Researcher: The target is a DUF4258 domain-containing protein from the Patescibacteria group: MFVFYRKKGKRRSKALNLRWHTKKRIFERYGIILNRNLLNEIKKKIKTGNADFLKRHSLRVKEIEVLVEAKNVRLLYDANRHEVITCLPPRRFSRNKPRV

The starting minibinder is: MSFEEQLERLRKEKGLSPEEQFKEALRLIAKNAISEYGITDKDDVFDYIILFVIRHPLGNLDTAIDELLDMPYDEIMEIIEEAMEEVKEANQ

Computed backbone of the complex, before any changes:
Amino acid sequence: MFVFYRKKGKRRSKALNLRWHTKKRIFERYGIILNRNLLNEIKKKIKTGNADFLKRHSLRVKEIEVLVEAKNVRLLYDANRHEVITCLPPRRFSRNKPRV
Amino acid sequence: MSFEEQLERLRKEKGLSPEEQFKEALRLIAKNAISEYGITDKDDVFDYIILFVIRHPLGNLDTAIDELLDMPYDEIMEIIEEAMEEVKEANQ
């Protein structure tokens, strides 16, 4: 009576994998401890437009900047899953390199 | 042969399942991140892979993103670690 439920896909929690990675990267890059309440606040800011759109990576995935604990946190956001995929390092403005 | 040509040949490889092709593609992407861009941190390699899969117009983009996001974290890290070992061995 073994049910090989699915070939793949649903073996491990997918949302937990993204949260784990994002929690690690946001702490490493911004010193921010991400908990559920803060993540929900971030998602709310994104959904209500209290975030700066930086770049469209695809129709689905956007690079955005959200003010979190007095820091401009750069994120990749998946509009289909309504999930933060990861955080990116702080932008380095005007590093005396010309844009080409 | 360029990295892009290696990926295209992999897509045409017969005898691999779609899952096997995807995992091999991740390995090639990881090796490229390490060998061409000098990325040494596993989590930075993972971010490179995420950005590559999001932006690269390979087949069904939404399927590739979901396949990556649904893959167990430990499995992704194992692929990255194997890529790091392969690059390390090639450089000795």
């Amino acid at each position: 009576m073994f049910v090989f439920y699915r070939k793949k896909g649903k073996r491990r929690s997918k949302a937990l994998n993204l949260r784990w990675h994002t929690k690690k990267r946001i702490f490493e890059r911004y010193g921010i401890i991400l908990n559920r309440n803060l993540l929900n606040e971030i998602k709310k800011k994104i959904k209500t437009g209290n975030a700066d759109f930086l770049k469209r990576h695809s129709l689905r995935v956007k690079e955005i900047e959200v003010l979190v604990e007095a820091k401009n946190v750069r994120l990749l956001y998946d509009a289909n899953r309504h999930e933060v995929i990861t955080c990116l390092p702080p932008r380095r403005f005007s590093r005396n390199k010309p844009r080409v | 042969m360029s990295f892009e040509e290696q990926l295209e040949r992999l897509r045409k490889e017969k005898g691999l399942s779609p899952e096997e092709q995807f995992k091999e593609a991740l390995r090639l992407i990881a090796k490229n991140a390490i060998s061409e861009y000098g990325i040494t941190d596993k989590d930075d390699v993972f971010d490179y892979i995420i950005l590559f899969v999001i932006r690269h117009p390979l087949g069904n983009l939404d399927t590739a993103i979901d396949e990556l996001l649904d893959m167990p974290y430990d499995e992704i890290m194992e692929i990255i670690e194997e890529a790091m070992e392969e690059v390390k061995e090639a450089n000795q």

Modeller: All the structures and binding effects discussed here are computed predictions, not measurements.

Researcher: Does swapping binder Asp70 to Val make a better or a worse binder?

Modeller: A worse one, by prediction. Asp70, on helix 4, rests against target Lys14 and forms a salt bridge with target Arg81. Valine only grazes target Arg11, and binder Leu51 loses contact with target Leu76. The missing charge pair probably accounts for the drop.

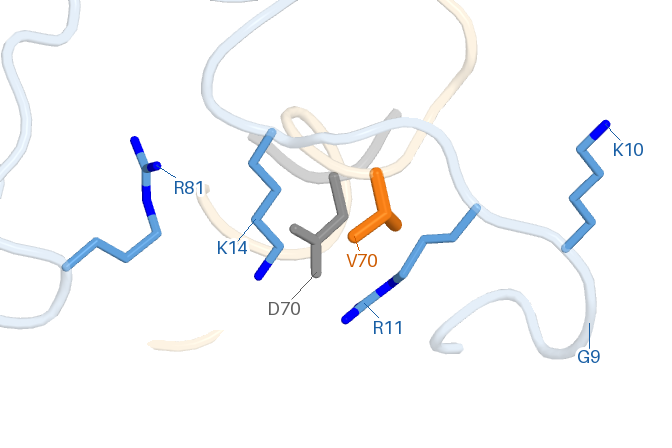
Binder Asp70 to Val, with the old side chain gray, the new one orange, and target residues including Arg11, Lys14 and Arg81 blue. These views use one predicted model apiece and draw its polar contacts as dashes; some don't hold up in repeat predictions, and the text doesn't count them.

Researcher: Weaker or stronger: the binder with Asp47 to Trp, Arg55 to Asn and Leu61 to Ile?

Modeller: Far weaker in the prediction, with no reliable placement on the target. Asp47, on helix 3, hydrogen-bonds to target His21 and Thr86 and pairs with target Arg25 and Arg29. Losing that network is the likeliest cause, though the other swaps may contribute.

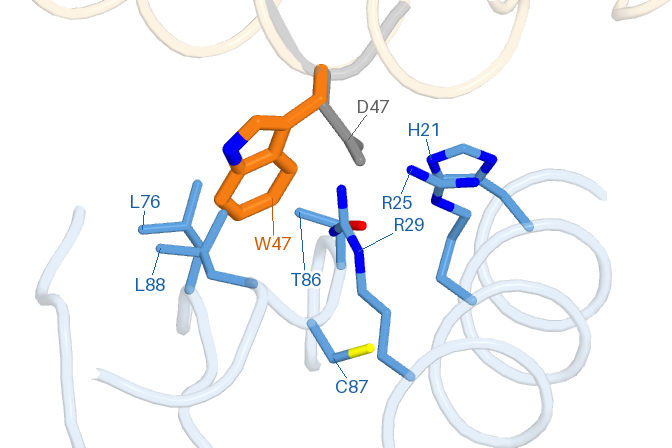
Asp47 to Trp, laid onto the earlier pose beside target His21, Arg25, Arg29 and Thr86.

Researcher: With Glu19 to Phe, Phe46 to Leu and Tyr73 to Trp, does the binder become less sticky?

Modeller: No, it is predicted to be about equally sticky, and the swaps are not kept. Leu46 still meets target His21, and Trp73 still lies against target Asn17 and His21. Phe19 adds only a glancing touch on target Val3 and Tyr5.

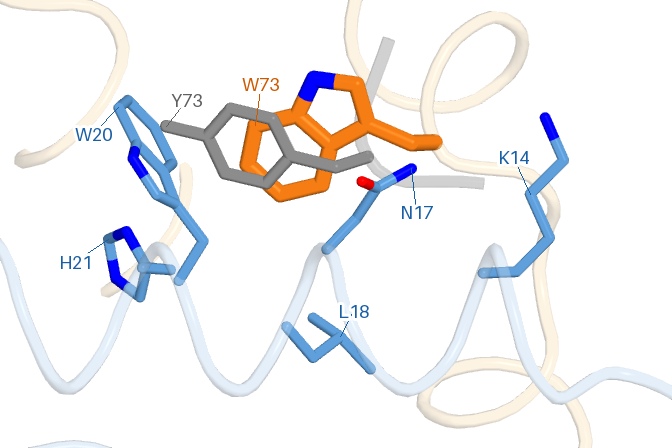
Tyr73 to Trp, near target Asn17, Trp20 and His21.

Researcher: Would Lys23 to Gln with Ile50 to Met leave binding unaffected?

Modeller: No, predicted binding drops. Position 23 has no lasting target contact either way. Met50 touches target Ile85 as isoleucine does, but the binder shifts. Flexible methionine may seat less well, although its effect isn't isolated.

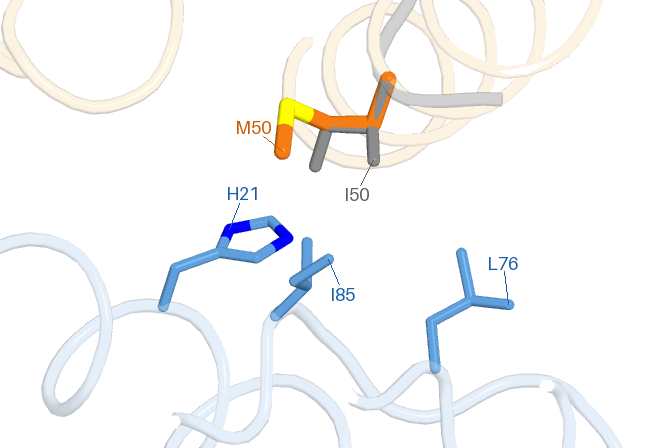
Ile50 to Met, near target His21, Leu76 and Ile85.

Researcher: How does the mutant with Asp47 to Val, Leu61 to Arg and Asp70 to Lys compare with the working design?

Modeller: It is expected to bind far more weakly, and its bound position is uncertain. It removes acids that pair with target Arg25, Arg29 and Arg81 while adding positive charge, which plausibly suits this basic surface poorly.

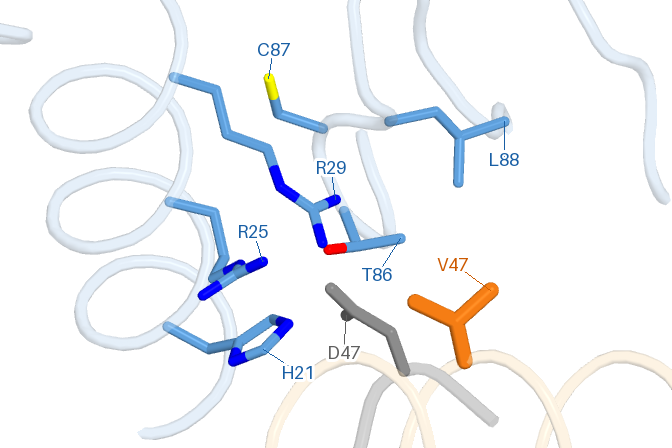
Asp47 to Val, near target His21, Arg25, Arg29 and Thr86.

Researcher: Asp43 to Glu with Leu69 to Ile: keep or toss?

Modeller: Toss; computed binding worsens. Glu43 retains the salt bridge to target Lys24 and adds a hydrogen bond to target His21. Ile69, like leucine, sits against target Leu18 and Arg81. These contacts don't explain the loss.

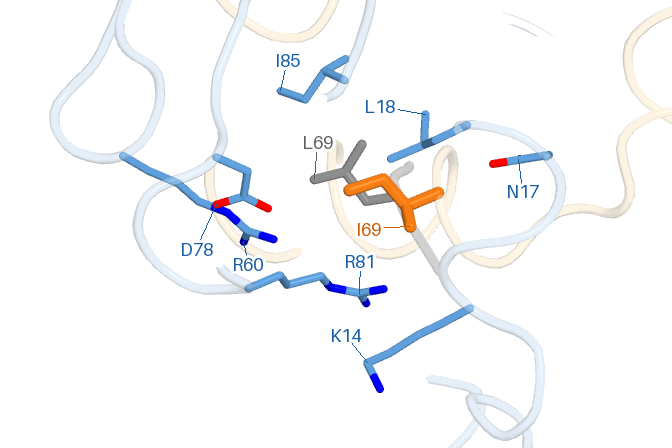
Leu69 to Ile, near target Leu18, Asp78 and Arg81.

Researcher: Is the binder better or worse with Ile54 to Leu?

Modeller: Worse, as modelled. Ile54, on helix 3, fits against target His57 and Val61, whereas leucine reaches only His57. The binder moves, separating its Ile65 from target Arg60 and its Leu69 from target Arg81. The side chains are the same size, so the branching seems to matter.

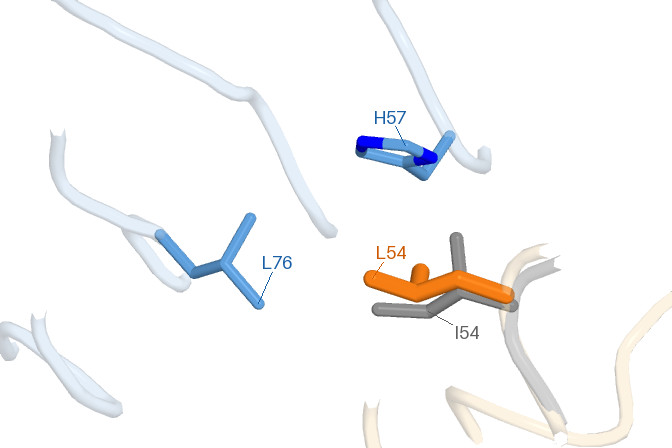
Ile54 to Leu near target His57 and Leu76, with the old binder laid onto the new pose.

Researcher: Weaker or stronger with Asp66 to Pro and Leu69 to Glu?

Modeller: Predicted weaker. Pro66 gives up salt bridges to target Arg60 and Arg81 and may strain helix 4. Glu69 gains a bridge to that Arg81, but elsewhere binder Asp47 loses its hydrogen bond to target Thr86, and binder Ile50 trades target Ile85 for Leu18 and Thr86.

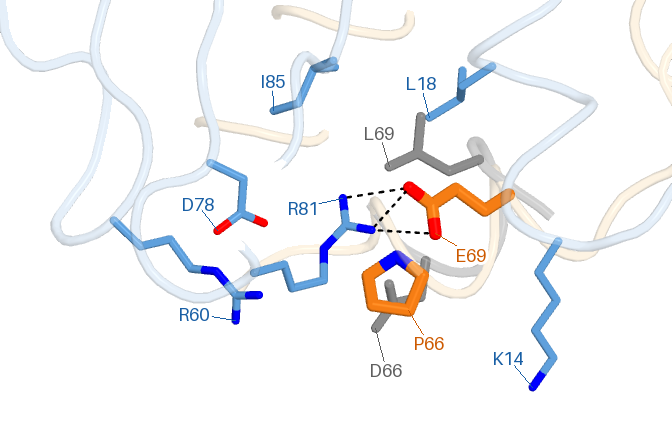
Leu69 to Glu and Asp66 to Pro, near target Leu18, Arg60 and Arg81.

Researcher: Do Gln21 to Glu, Phe46 to Leu and Asp62 to Gly make the binder less sticky?

Modeller: No, it is predicted to be stickier, and this becomes the working design. Leu46 keeps phenylalanine's contact with target His21, while neither Glu21 nor Gly62 steadily touches the target. The binder resettles, and its Ile50 gains contact with target Thr86. That may help, but no single swap can take the credit.

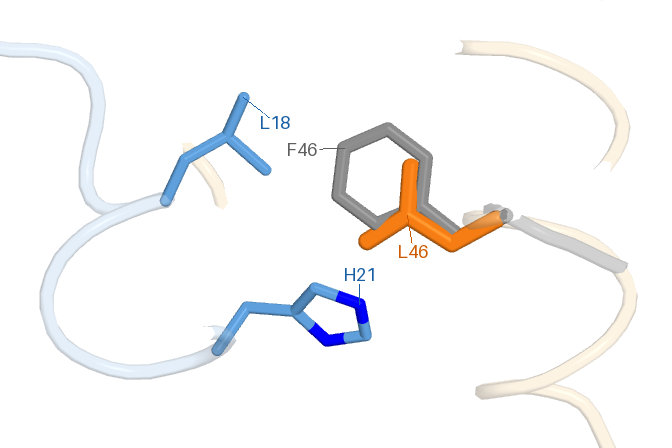
Phe46 to Leu, near target Leu18 and His21.

Researcher: Is it true that Asp66 to Glu leaves binding unaffected?

Modeller: No, modelled binding falls. Glutamate preserves the salt bridges to target Arg60 and Arg81 and also leans on that Arg60, so the contacts offer no clear reason. Its longer side chain may cost more to hold still.

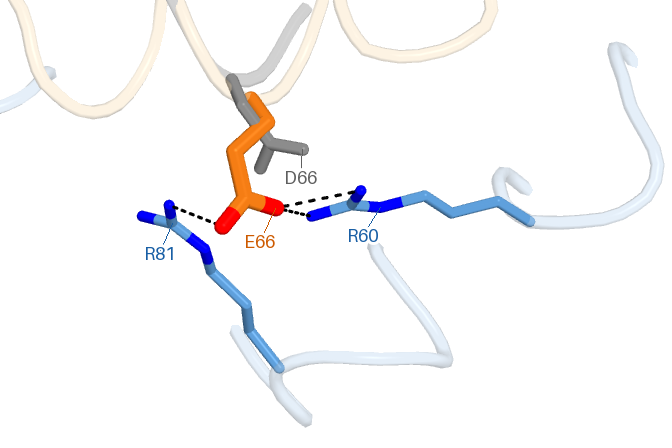
Asp66 to Glu, near target Arg60 and Arg81.

Researcher: Describe how the mutant with Leu46 to Lys, Leu51 to Phe and Leu69 to Glu binds.

Modeller: Far more weakly than the working design, by prediction, with no dependable bound arrangement. The original leucines cover target His21, Leu76, Leu18 and Arg81. Adding charge or bulk could spoil that packing, but the swaps can't be separated here.

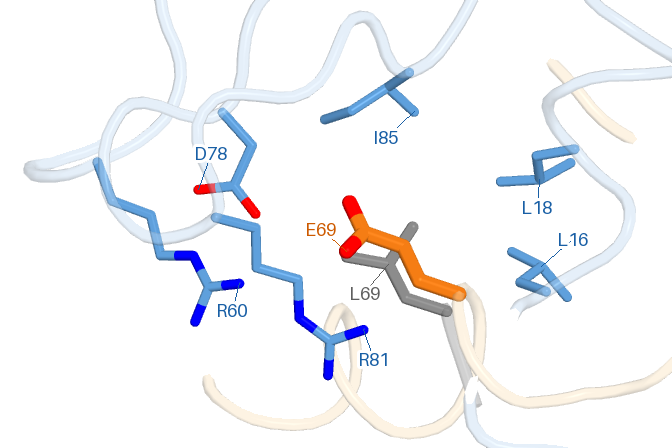
Leu69 to Glu, laid onto the earlier pose beside target Leu18, Asp78 and Arg81.

Researcher: Asp47 to Arg on its own: keep or toss?

Modeller: Toss; predicted binding worsens sharply, and no convincing complex emerges. A long, positive side chain replaces the acid that pairs with target Arg25 and Arg29. Together with the tryptophan and valine mutants, this suggests that aspartate's polar network anchors the binder.

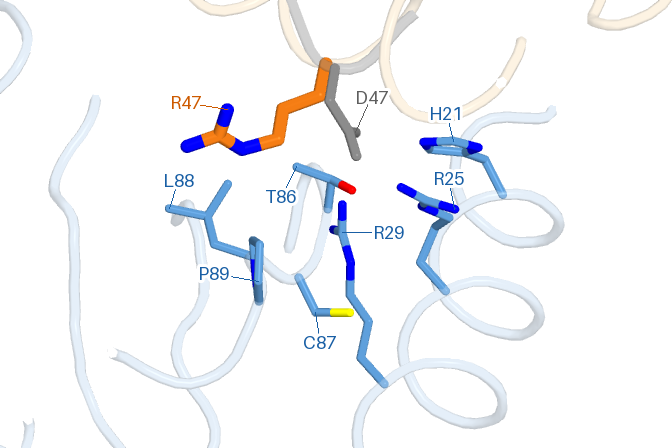
Asp47 to Arg, laid onto the earlier pose beside target Arg25, Arg29 and Thr86.

Researcher: Do Asp43 to Glu, Ile54 to Met and Asp66 to Ile give a better or a worse binder?

Modeller: A far worse one in the prediction, which cannot place it with confidence. Ile66 has no charge to offer target Arg60 and Arg81, and Met54 changes the shape facing target His57 and Val61. Any of the swaps could contribute.

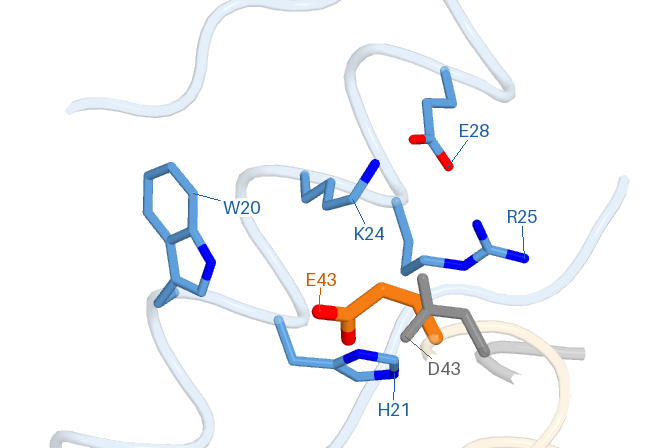
Asp43 to Glu, near target His21, Lys24, Arg25 and Glu28.

Researcher: Weaker or stronger with Ile65 to Leu?

Modeller: Stronger, as computed, so Leu65 joins the working design. Either residue rests on target Arg60, leaving the gain unexplained by contacts. Leucine generally favors a helix more than isoleucine does, so it may steady helix 4.

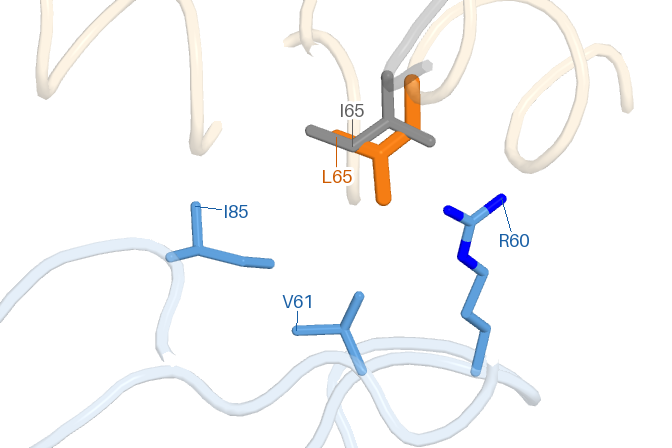
Ile65 to Leu, near target Arg60, Val61 and Ile85.

Researcher: Does Ile50 to Trp make the binder less sticky?

Modeller: Yes, much less sticky by prediction. Tryptophan keeps isoleucine's contacts with target Leu18, Ile85 and Thr86 and also reaches target His21, but the binder is displaced. The pose also shifts in the Met50 mutant, so this patch seems to prefer a compact side chain.

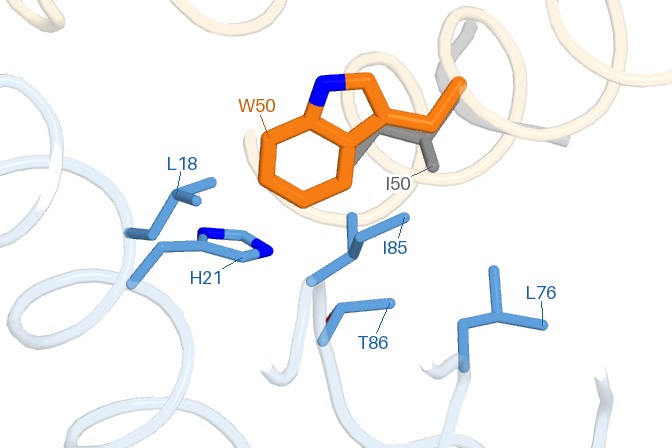
Ile50 to Trp, near target Leu18, His21, Ile85 and Thr86.

Researcher: Would Asp44 to Trp, Leu46 to Gln and Tyr73 to Thr leave binding unchanged?

Modeller: No, expected binding drops steeply. Trp44 forfeits salt bridges to target Arg25 and Arg29, and Thr73 loses contact with target Asn17. Gln46 hydrogen-bonds to target His21 and Arg25, but the binder shifts and its Ile50 leaves target Leu18 and Ile85. The new bonds apparently can't offset the losses.

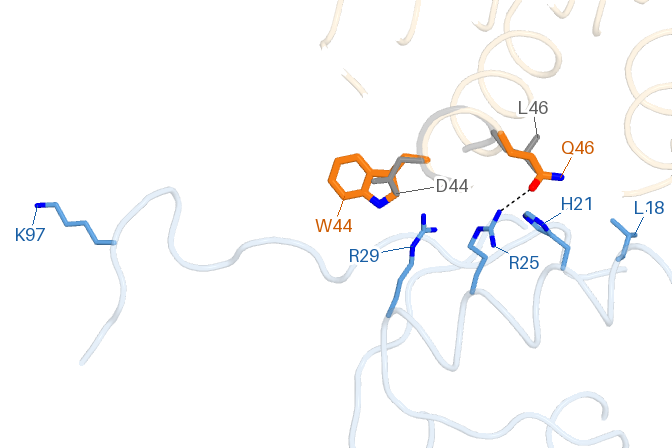
Asp44 to Trp and Leu46 to Gln, near target His21, Arg25 and Arg29.

Researcher: How does Leu69 to Glu alone compare with the working design?

Modeller: Predicted binding is about the same, so leucine stays. Glu69 gives up target Leu18 and gains a salt bridge to target Arg81, but sits near the like charge of target Asp78. These effects may cancel. That points to the accompanying swaps in the earlier Glu69 mutants, although the working design has changed since.

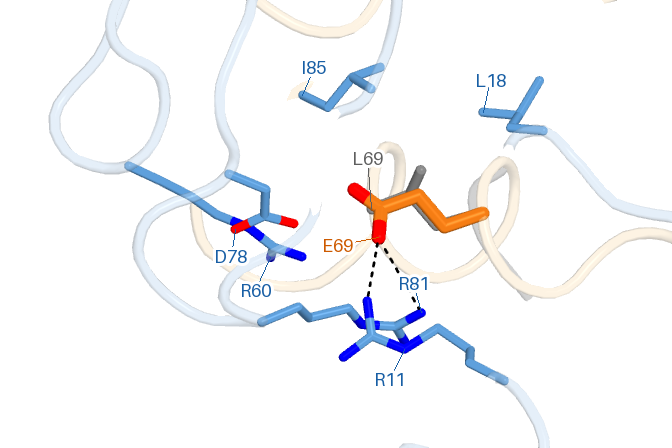
Leu69 to Glu, near target Leu18, Asp78 and Arg81.

Researcher: Asp66 to Gln: keep or toss?

Modeller: Toss; predicted binding is far worse. Salt bridges to target Arg60 and Arg81 give way to a hydrogen bond with that Arg60. The binder shifts, and its Ile50 leaves target Leu18. Since glutamate costs less, charge seems to matter here, with length also counting.

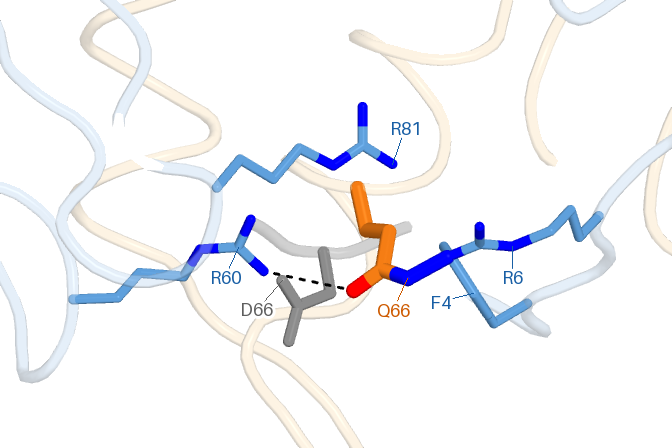
Asp66 to Gln, near target Arg60 and Arg81.

Researcher: Is the binder better or worse with Leu69 to Gln and Met71 to Phe?

Modeller: Better, by prediction, and both are kept. Gln69 stays against target Arg81 and hydrogen-bonds to target Asp78, plausibly because an amide can donate a bond where glutamate is repelled. Phe71, in a loop, just brushes target Leu16 and Asn17. Binder Leu65 also reaches target Ile85, and binder Asp66 adds a backbone hydrogen bond with target Arg81. Neither swap is isolated, so the gain belongs to the pair.

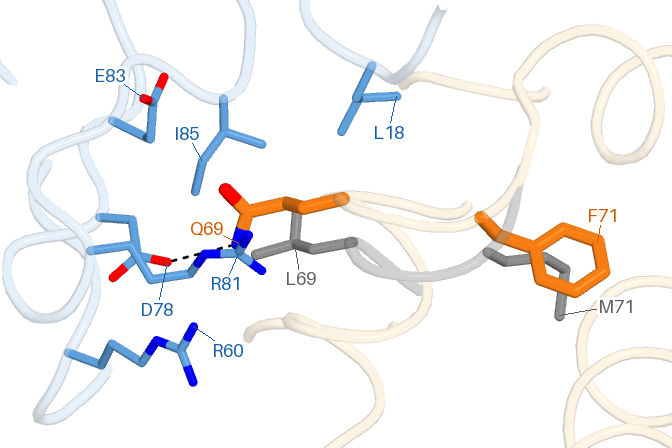
Leu69 to Gln and Met71 to Phe, near target Leu18, Asp78 and Arg81.

Researcher: Which design is best overall?

Modeller: The one carrying Gln21 to Glu, Phe46 to Leu, Asp62 to Gly, Ile65 to Leu, Leu69 to Gln and Met71 to Phe. It is predicted to bind far better than the start, with a confidently modelled interface: MSFEEQLERLRKEKGLSPEEEFKEALRLIAKNAISEYGITDKDDVLDYIILFVIRHPLGNLGTALDELQDFPYDEIMEIIEEAMEEVKEANQ

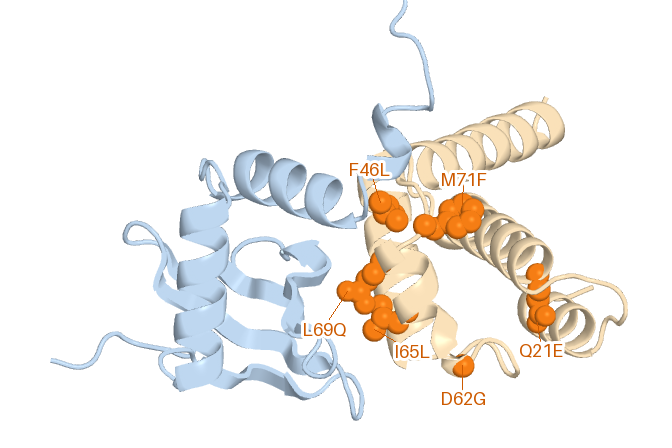
The final complex, with the target pale blue, the binder pale orange and side chains that differ from the start as orange spheres.

Researcher: What does this target want from a binder?

Modeller: The predictions favor short acids facing its arginines: binder Asp44 and Asp47 at target Arg25 and Arg29, Asp66 at target Arg60 and Arg81, and Asp70 at target Arg81. Between them, they favor compact hydrophobic side chains: binder Ile50 on target Leu18 and Ile85, Ile54 on target His57 and Val61, and Leu65 on target Arg60 and Ile85. Binder position 69 accepts a polar residue, with glutamine suiting target Asp78. The predictions argue against removing or reversing those charges, lengthening Asp66, enlarging Ile50 or changing the branching of Ile54.